The target is a type II toxin-antitoxin system RelE/ParE family toxin from Pseudomonas.

Target sequence: MKLWQCLTRCWKRCAGSAALLLEWSDQALNDLADIIDYVEQYNSNASVALQHKVGAATQRLSSIPYGYRAGRVPGTREMVVNPNYLLVYRVNRRIKILTLVHTRRQYPRTSST

Starting minibinder sequence: QLFFSPEEFERFEKIFEELLRQAKENGLSLSELFEKFQEEAQRLGGDSEQYLYFFIRMLKRAQ

Predicted starting complex, target first:
Amino acid sequence: MKLWQCLTRCWKRCAGSAALLLEWSDQALNDLADIIDYVEQYNSNASVALQHKVGAATQRLSSIPYGYRAGRVPGTREMVVNPNYLLVYRVNRRIKILTLVHTRRQYPRTSST
Amino acid sequence: QLFFSPEEFERFEKIFEELLRQAKENGLSLSELFEKFQEEAQRLGGDSEQYLYFFIRMLKRAQ
């Protein structure tokens, strides 16, 4: 039995054995929303397909958090979601999705460093 | 394209609207809003892909 109150507290390591917890940063949620909105304006089926691919990707991350290549930013990893987008994440006690970027766009963008 | 019944969809919609209102009033981050939505949605059964898709759709609708 899995108590949802325990799942709420399992952000604090309450649950037994399982895949790592996964969370979304504010930036990643904004990126996803912008990408979905952009794609949906031109093709609703492509938008739905992208959402399913992102969902599948996050399920894979939970199972194999270290299975994908190191990202350009030290301490991060990256995973291709589809030919056009990749997901940048970090693994600590949990998986944190940091951003989604277009595969042809340079990241990180440095403006004042 | 969601697999919720009409009753479940309406319930999730109300949950989202209330949580969004709380987020605006209390200065909750987007991450905090999604976390709370996911907690409520998990009580109703369903999977994380459905929660994320629904949340993004509602978020864009509210903009």
């Amino acid at each position: 039995m899995k108590l949802w109150q325990c799942l709420t507290r399992c952000w604090k390591r309450c649950a037994g054995s399982a895949a790592l917890l996964l969370e979304w940063s504010d930036q990643a949620l904004n990126d996803l929303a912008d990408i979905i909105d952009y794609v949906e304006q031109y093709n609703s089926n492509a938008s739905v397909a992208l959402q399913h691919k992102v969902g599948a990707a996050t399920q894979r991350l939970s199972s194999i958090p270290y299975g994908y290549r190191a990202g350009r930013v030290p301490g991060t990893r990256e995973m291709v979601v589809n030919p056009n987008y990749l997901l940048v994440y970090r693994v600590n006690r949990r998986i944190k999705i940091l951003t989604l970027v277009h595969t042809r766009r340079q990241y990180p963008r440095t403006s004042s460093t | 394209q969601l697999f919720f019944s009409p009753e479940e969809f309406e319930r999730f919609e109300k949950i989202f609207e209330e949580l969004l209102r709380q987020a605006k009033e209390n200065g909750l981050s987007l991450s905090e809003l999604f976390e709370k939505f996911q907690e409520e949605a998990q009580r109703l059964g369903g999977d994380s892909e459905q929660y994320l898709y629904f949340f993004i759709r509602m978020l864009k609708r509210a903009q």

All structures here are computed, so every effect on binding is a prediction rather than a measurement.

The first change is Q1N+K60R, and the binder's predicted hold becomes far tighter. Binder Lys60, on helix 3, lies against target Ala33 and Asp37 and forms a salt bridge with Asp34. Arginine pairs with Asp37 instead and also reaches target Ile36. Elsewhere, binder Ser48 and Phe55 pick up target Gln59 and Leu29, respectively. Position 1 merely loses a faint contact, so arginine's longer reach is the likelier cause, though it is not isolated. Both mutations carry forward into the incumbent, the best design so far.

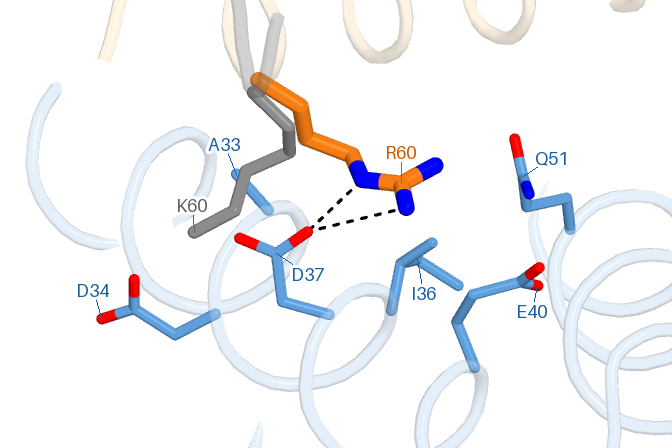
K60R near target Ala33, Asp34, Ile36 and Asp37, with the old side chain gray, the new one orange and target residues blue. These views use one predicted model apiece and draw its polar contacts as dashes; the description keeps to bonds found in a majority of the models.

Our model estimates that Y53T+L59M diminishes binding. Binder Tyr53 rests against target Gln51, which the shorter threonine hardly reaches, while position 59 only skims the target with either side chain. Binder Leu2 and Phe55 also lose their packing. The missing aromatic ring may be responsible, and the incumbent stays.

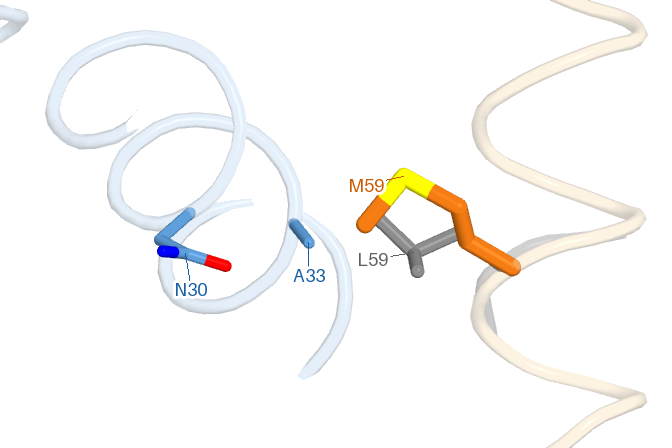
L59M beside target Asn30 and Ala33, with the old binder laid onto the new pose.

Here F34Y+E49K is examined, and predicted binding is greatly diminished. Binder Phe34 contacts target Trp24 and Leu29, but tyrosine keeps only Trp24, perhaps because its hydroxyl suits this nonpolar patch poorly. Binder Lys49 gives up glutamate's hydrogen bond to target His52 and lies along Gly55 and Gln59. Contacts made by binder Leu2, Ser48 and Phe55 disappear too.

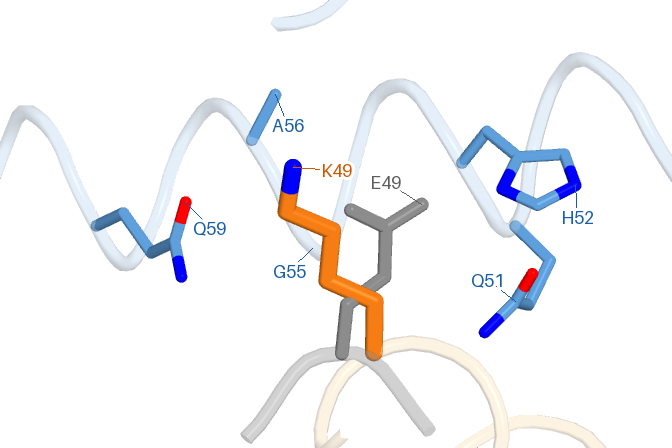
E49K among target His52, Gly55 and Gln59.

With E49S+R60K in place, modeled binding falls sharply. Binder Ser49 loses the hydrogen bond to target His52. Binder Lys60 keeps the salt bridge to target Asp37 but leaves Ala33 and Ile36, suggesting that arginine supplies useful packing as well as charge. A new salt bridge from binder Arg57 to target Glu40 does not compensate.

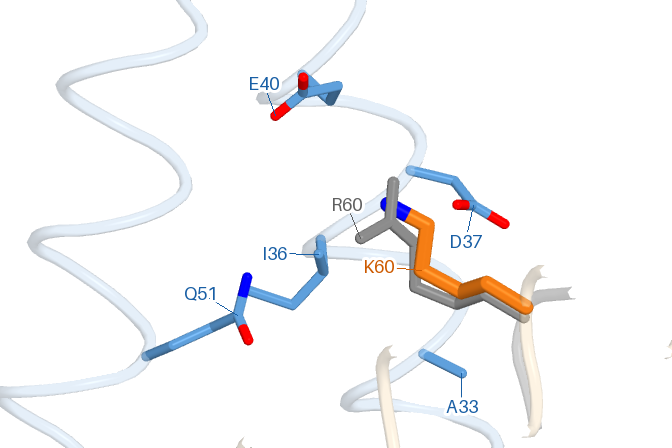
R60K near target Ala33, Ile36 and Asp37.

The next change is E35P+R60M, and the predicted hold is far looser. Binder Glu35 loses its salt bridge to target Arg94, and proline may also distort helix 2. Binder Met60 still touches target Ile36 and Asp37 but has no charge to pair with the aspartate. Either mutation could be costly.

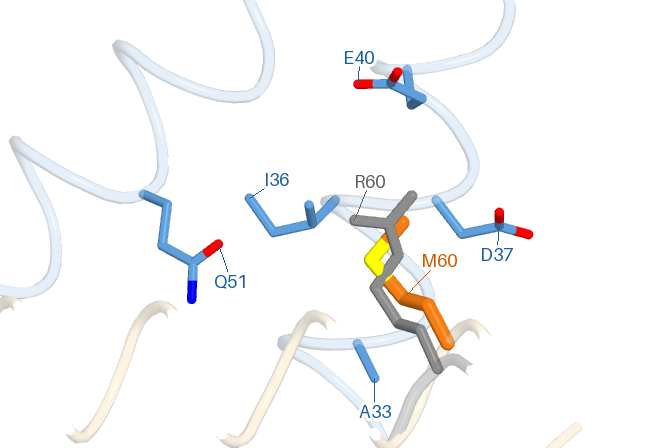
R60M near target Ile36, Asp37 and Glu40.

Our model estimates that S31A+D47T boosts binding, making this candidate the incumbent. Binder Ser31 hydrogen-bonds to target Asp26 through both side chain and backbone, whereas alanine keeps only the backbone bond. Position 47 has no steady contact before or after, and binder Glu49 loses its bond to target His52. The contacts do not explain the gain, although alanine's preference for helices might contribute.

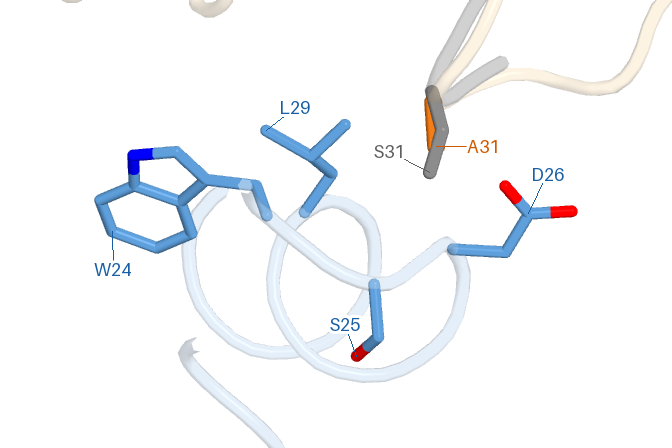
S31A beside target Trp24, Ser25 and Asp26.

Here L30D+F34I is examined, and expected binding is severely diminished. In the incumbent, binder Leu30 lies against target Asp26 and Leu29, while binder Phe34 covers target Trp24 and Leu29. The candidate cannot be placed reliably, so its contacts are unknown. Plausibly, the new aspartate repels Asp26 and isoleucine cannot replace the broad aromatic ring.

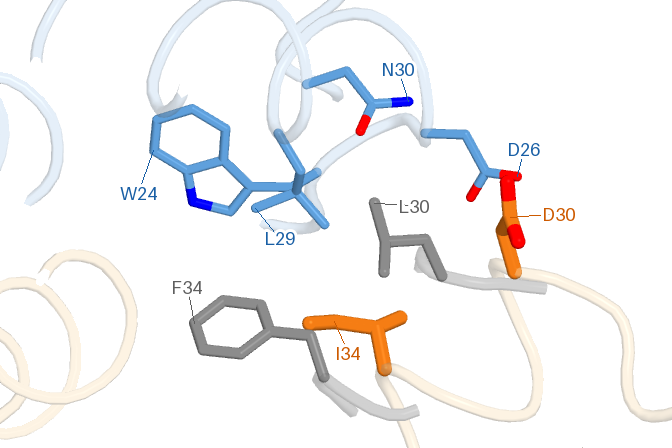
L30D+F34I laid onto the earlier pose, near target Trp24, Asp26 and Leu29.

With L52S+R60S in place, predicted binding falls steeply, and again no dependable arrangement emerges. Binder Leu52 normally nestles against target Trp24 and Leu32, and binder Arg60 spans target Ala33, Ile36 and Asp37. Small polar serines would presumably strip helix 3 of both nonpolar packing and a salt bridge.

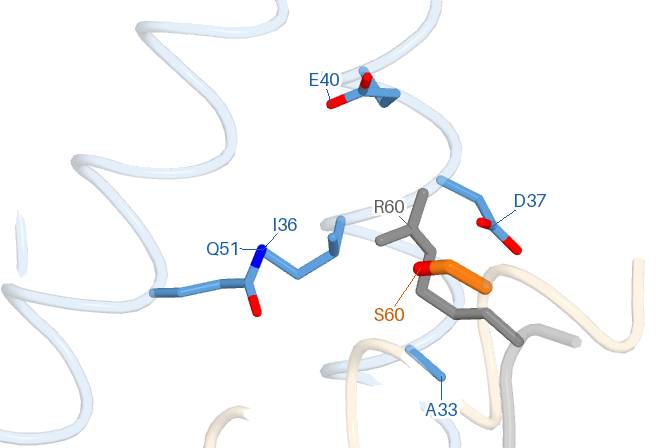
R60S laid onto the earlier pose, near target Ala33, Ile36 and Asp37.

The change is now A31Q+R60K, and the computed hold is looser. Binder Gln31 keeps the backbone bond to target Asp26, adding a hydrogen bond to Glu23 and contact with Trp24. Binder Lys60, however, retains only contact with target Asp37, without the salt bridge. The losses at position 60 may outweigh the additions at 31.

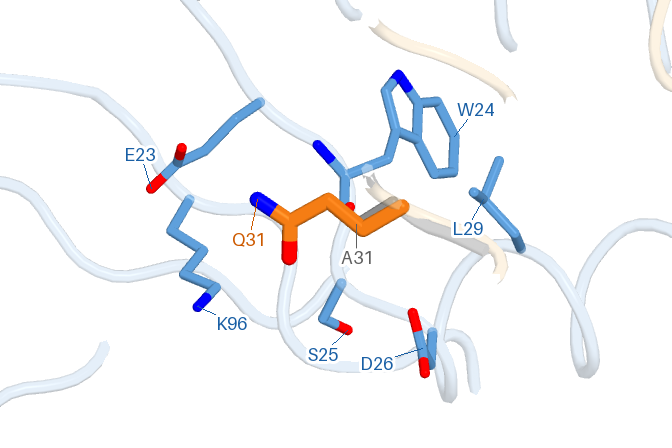
A31Q among target Glu23, Trp24 and Asp26.

Our model estimates that I56M+L59W strengthens binding. Binder Ile56 touches target Leu32 and Ala33, and the longer, flexible methionine extends to Ile36 as well. Binder Trp59 only grazes the target, as leucine does, while binder Leu30 and Arg60 shed some packing. Fuller coverage of the nonpolar surface by methionine is a reasonable explanation, though untested alone. Both mutations join the incumbent.

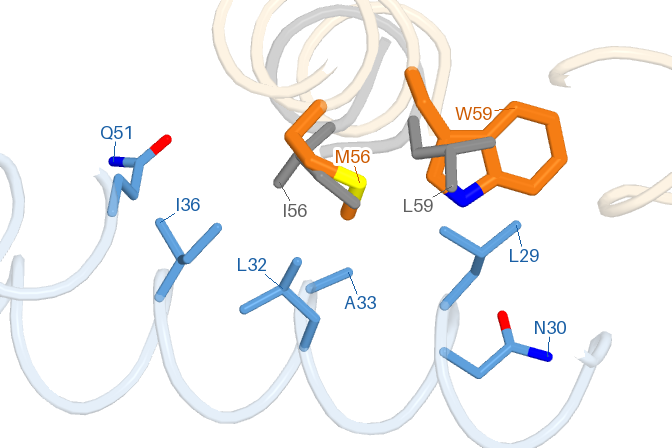
I56M+L59W along target Leu29, Asn30, Leu32, Ala33 and Ile36.

Here Q22L+S48P is examined, and modeled binding is much weaker. Position 22 makes no steady contact either way. Binder Pro48 presses against target Trp11 and Gln59, where serine only brushes Gln59, but neighboring binder Glu49 loses its hydrogen bond to the backbone of target Ala56. Proline's rigid ring may reshape the start of helix 3 at a cost the added contacts cannot repay.

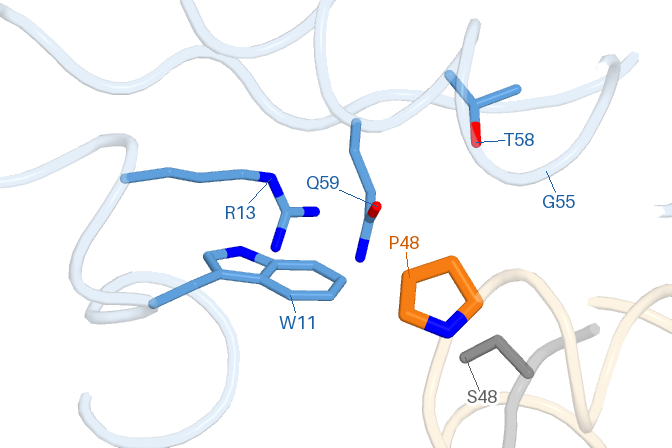
S48P near target Trp11 and Gln59.

With Q38E+R43K in place, predicted binding stays about level. Neither of these helix 2 positions steadily touches the target before or after, which probably explains the tolerance. Binder Met56 gains contact with target Leu29 without evident benefit, and the incumbent is retained.

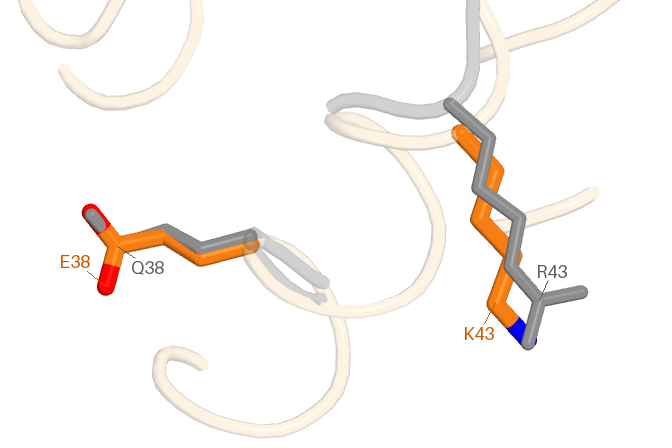
Q38E+R43K, with no target residue close enough to draw.

The change is F34V+R60E, and the expected hold is far looser, with no trustworthy placement of the binder. Valine is probably too small to cover target Trp24 and Leu29 as binder Phe34 does. Glutamate at binder position 60 would face target Asp37, likely turning attraction into repulsion.

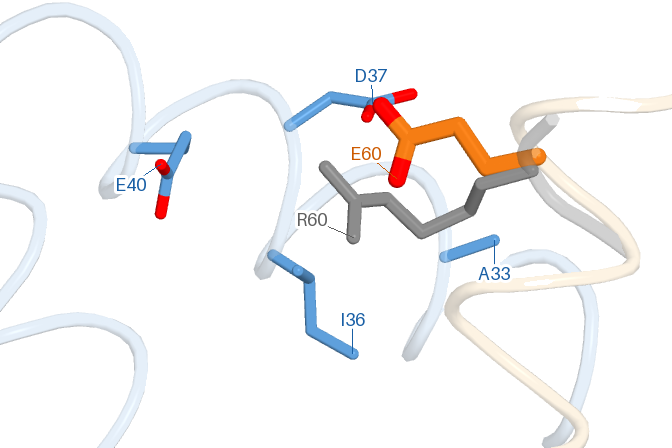
R60E laid onto the earlier pose, near target Ile36, Asp37 and Glu40.

Our model estimates that L2I+E39R reduces binding. Binder Leu2, in a loop, lies against target Gln51 and His52, whereas isoleucine keeps only His52. Position 39 has no steady contact in either design. Isoleucine branches closer to the backbone than leucine, so shape may matter here even when size is unchanged.

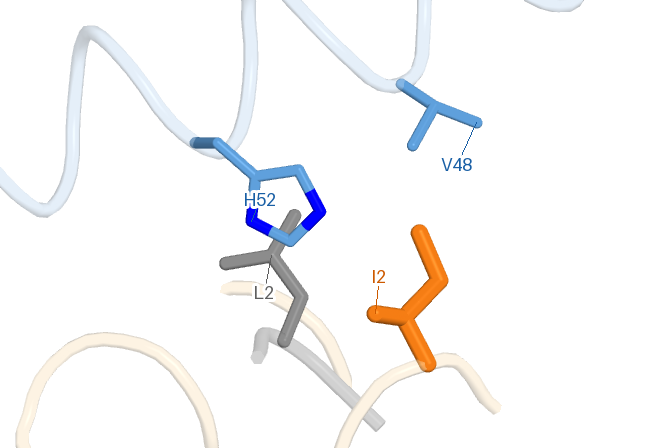
L2I near target Val48 and His52, with the old binder laid onto the new pose.

Here L2I+E35S is examined, and predicted binding is diminished. Binder Ile2 again loses target Gln51 and now scarcely reaches His52. Binder Ser35 gives up the salt bridge to target Arg94, but also removes a negative charge near target Glu23. Those effects may offset each other, leaving isoleucine the likelier cause.

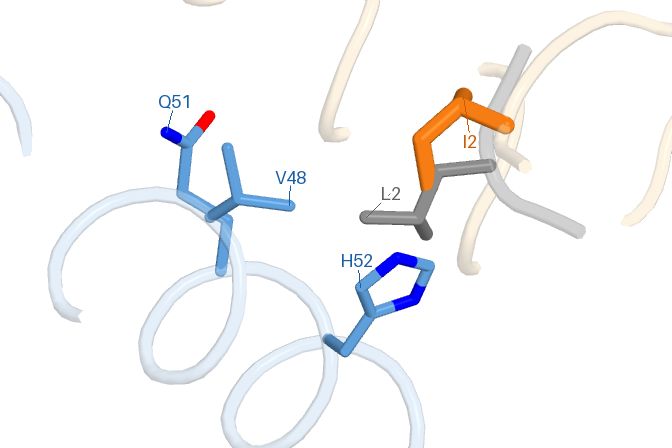
L2I beside target Val48, Gln51 and His52.

With E35I+E49L in place, computed binding stays roughly level, so the incumbent remains. Binder Ile35 drops both the attraction to target Arg94 and the repulsion from Glu23. Binder Leu49 keeps target Gly55 and trades the bond to Ala56's backbone for packing against His52. Neither glutamate seems essential, although the mutations could be compensating for each other.

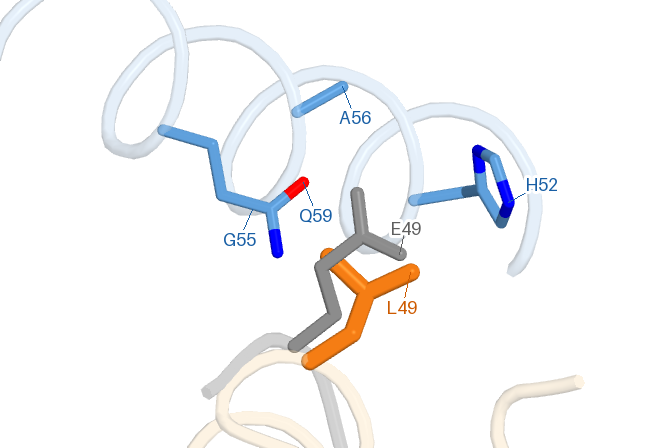
E49L among target His52, Gly55 and Ala56.

The change is L2I+A31S, and the predicted hold is looser. Binder Ile2 once more keeps target His52 without Gln51. Binder Ser31 regains its side-chain hydrogen bond to target Asp26 but loses alanine's contact with Ser25. Either mutation may contribute, and the restored bond is not enough to prevent the decline.

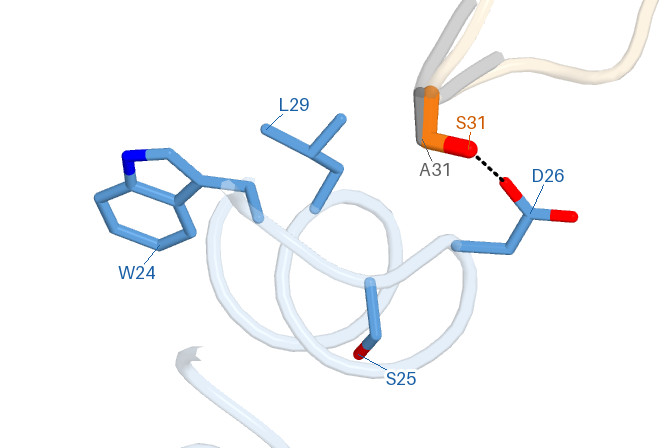
A31S beside target Trp24, Ser25 and Asp26.

The best design overall carries Q1N+S31A+D47T+I56M+L59W+K60R. Its interface is modeled with confidence, and it is predicted to bind far better than the starting design.

Final sequence: NLFFSPEEFERFEKIFEELLRQAKENGLSLAELFEKFQEEAQRLGGTSEQYLYFFMRMWRRAQ

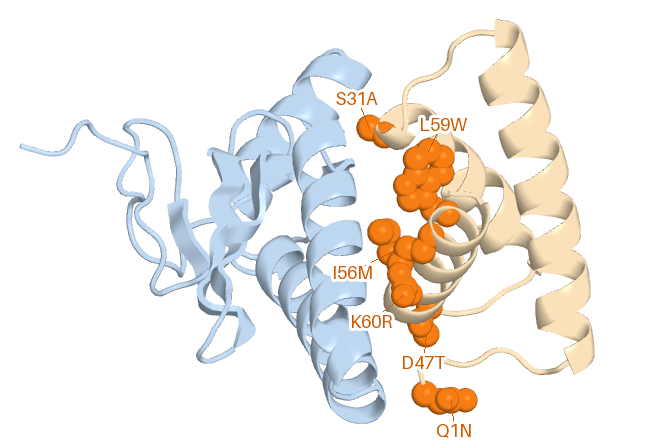
The whole final complex, with the target pale blue, the binder pale orange and side chains that differ from the start as orange spheres.

The predictions favor a binder that covers the target's nonpolar stretch of Trp24, Leu29, Leu32, Ala33 and Ile36 with substantial hydrophobic side chains, here binder Leu30, Phe34, Leu52 and Met56. Polar anchors flank this patch. The binder's backbone at positions 30 and 31 bonds to target Asp26, with a small alanine sufficient at 31, and binder Arg60 combines packing with a salt bridge to target Asp37. Binder Leu2 and Tyr53 are the preferred residues around target Gln51 and His52, while binder positions 35, 38, 43 and 49 appear to allow some variation.

Because the mutations come in pairs, the warnings are inferences. The predictions disfavor replacing binder Arg60, even with lysine, shrinking the central hydrophobic residues or making them polar, putting isoleucine at position 2, and introducing proline at helical positions 35 or 48.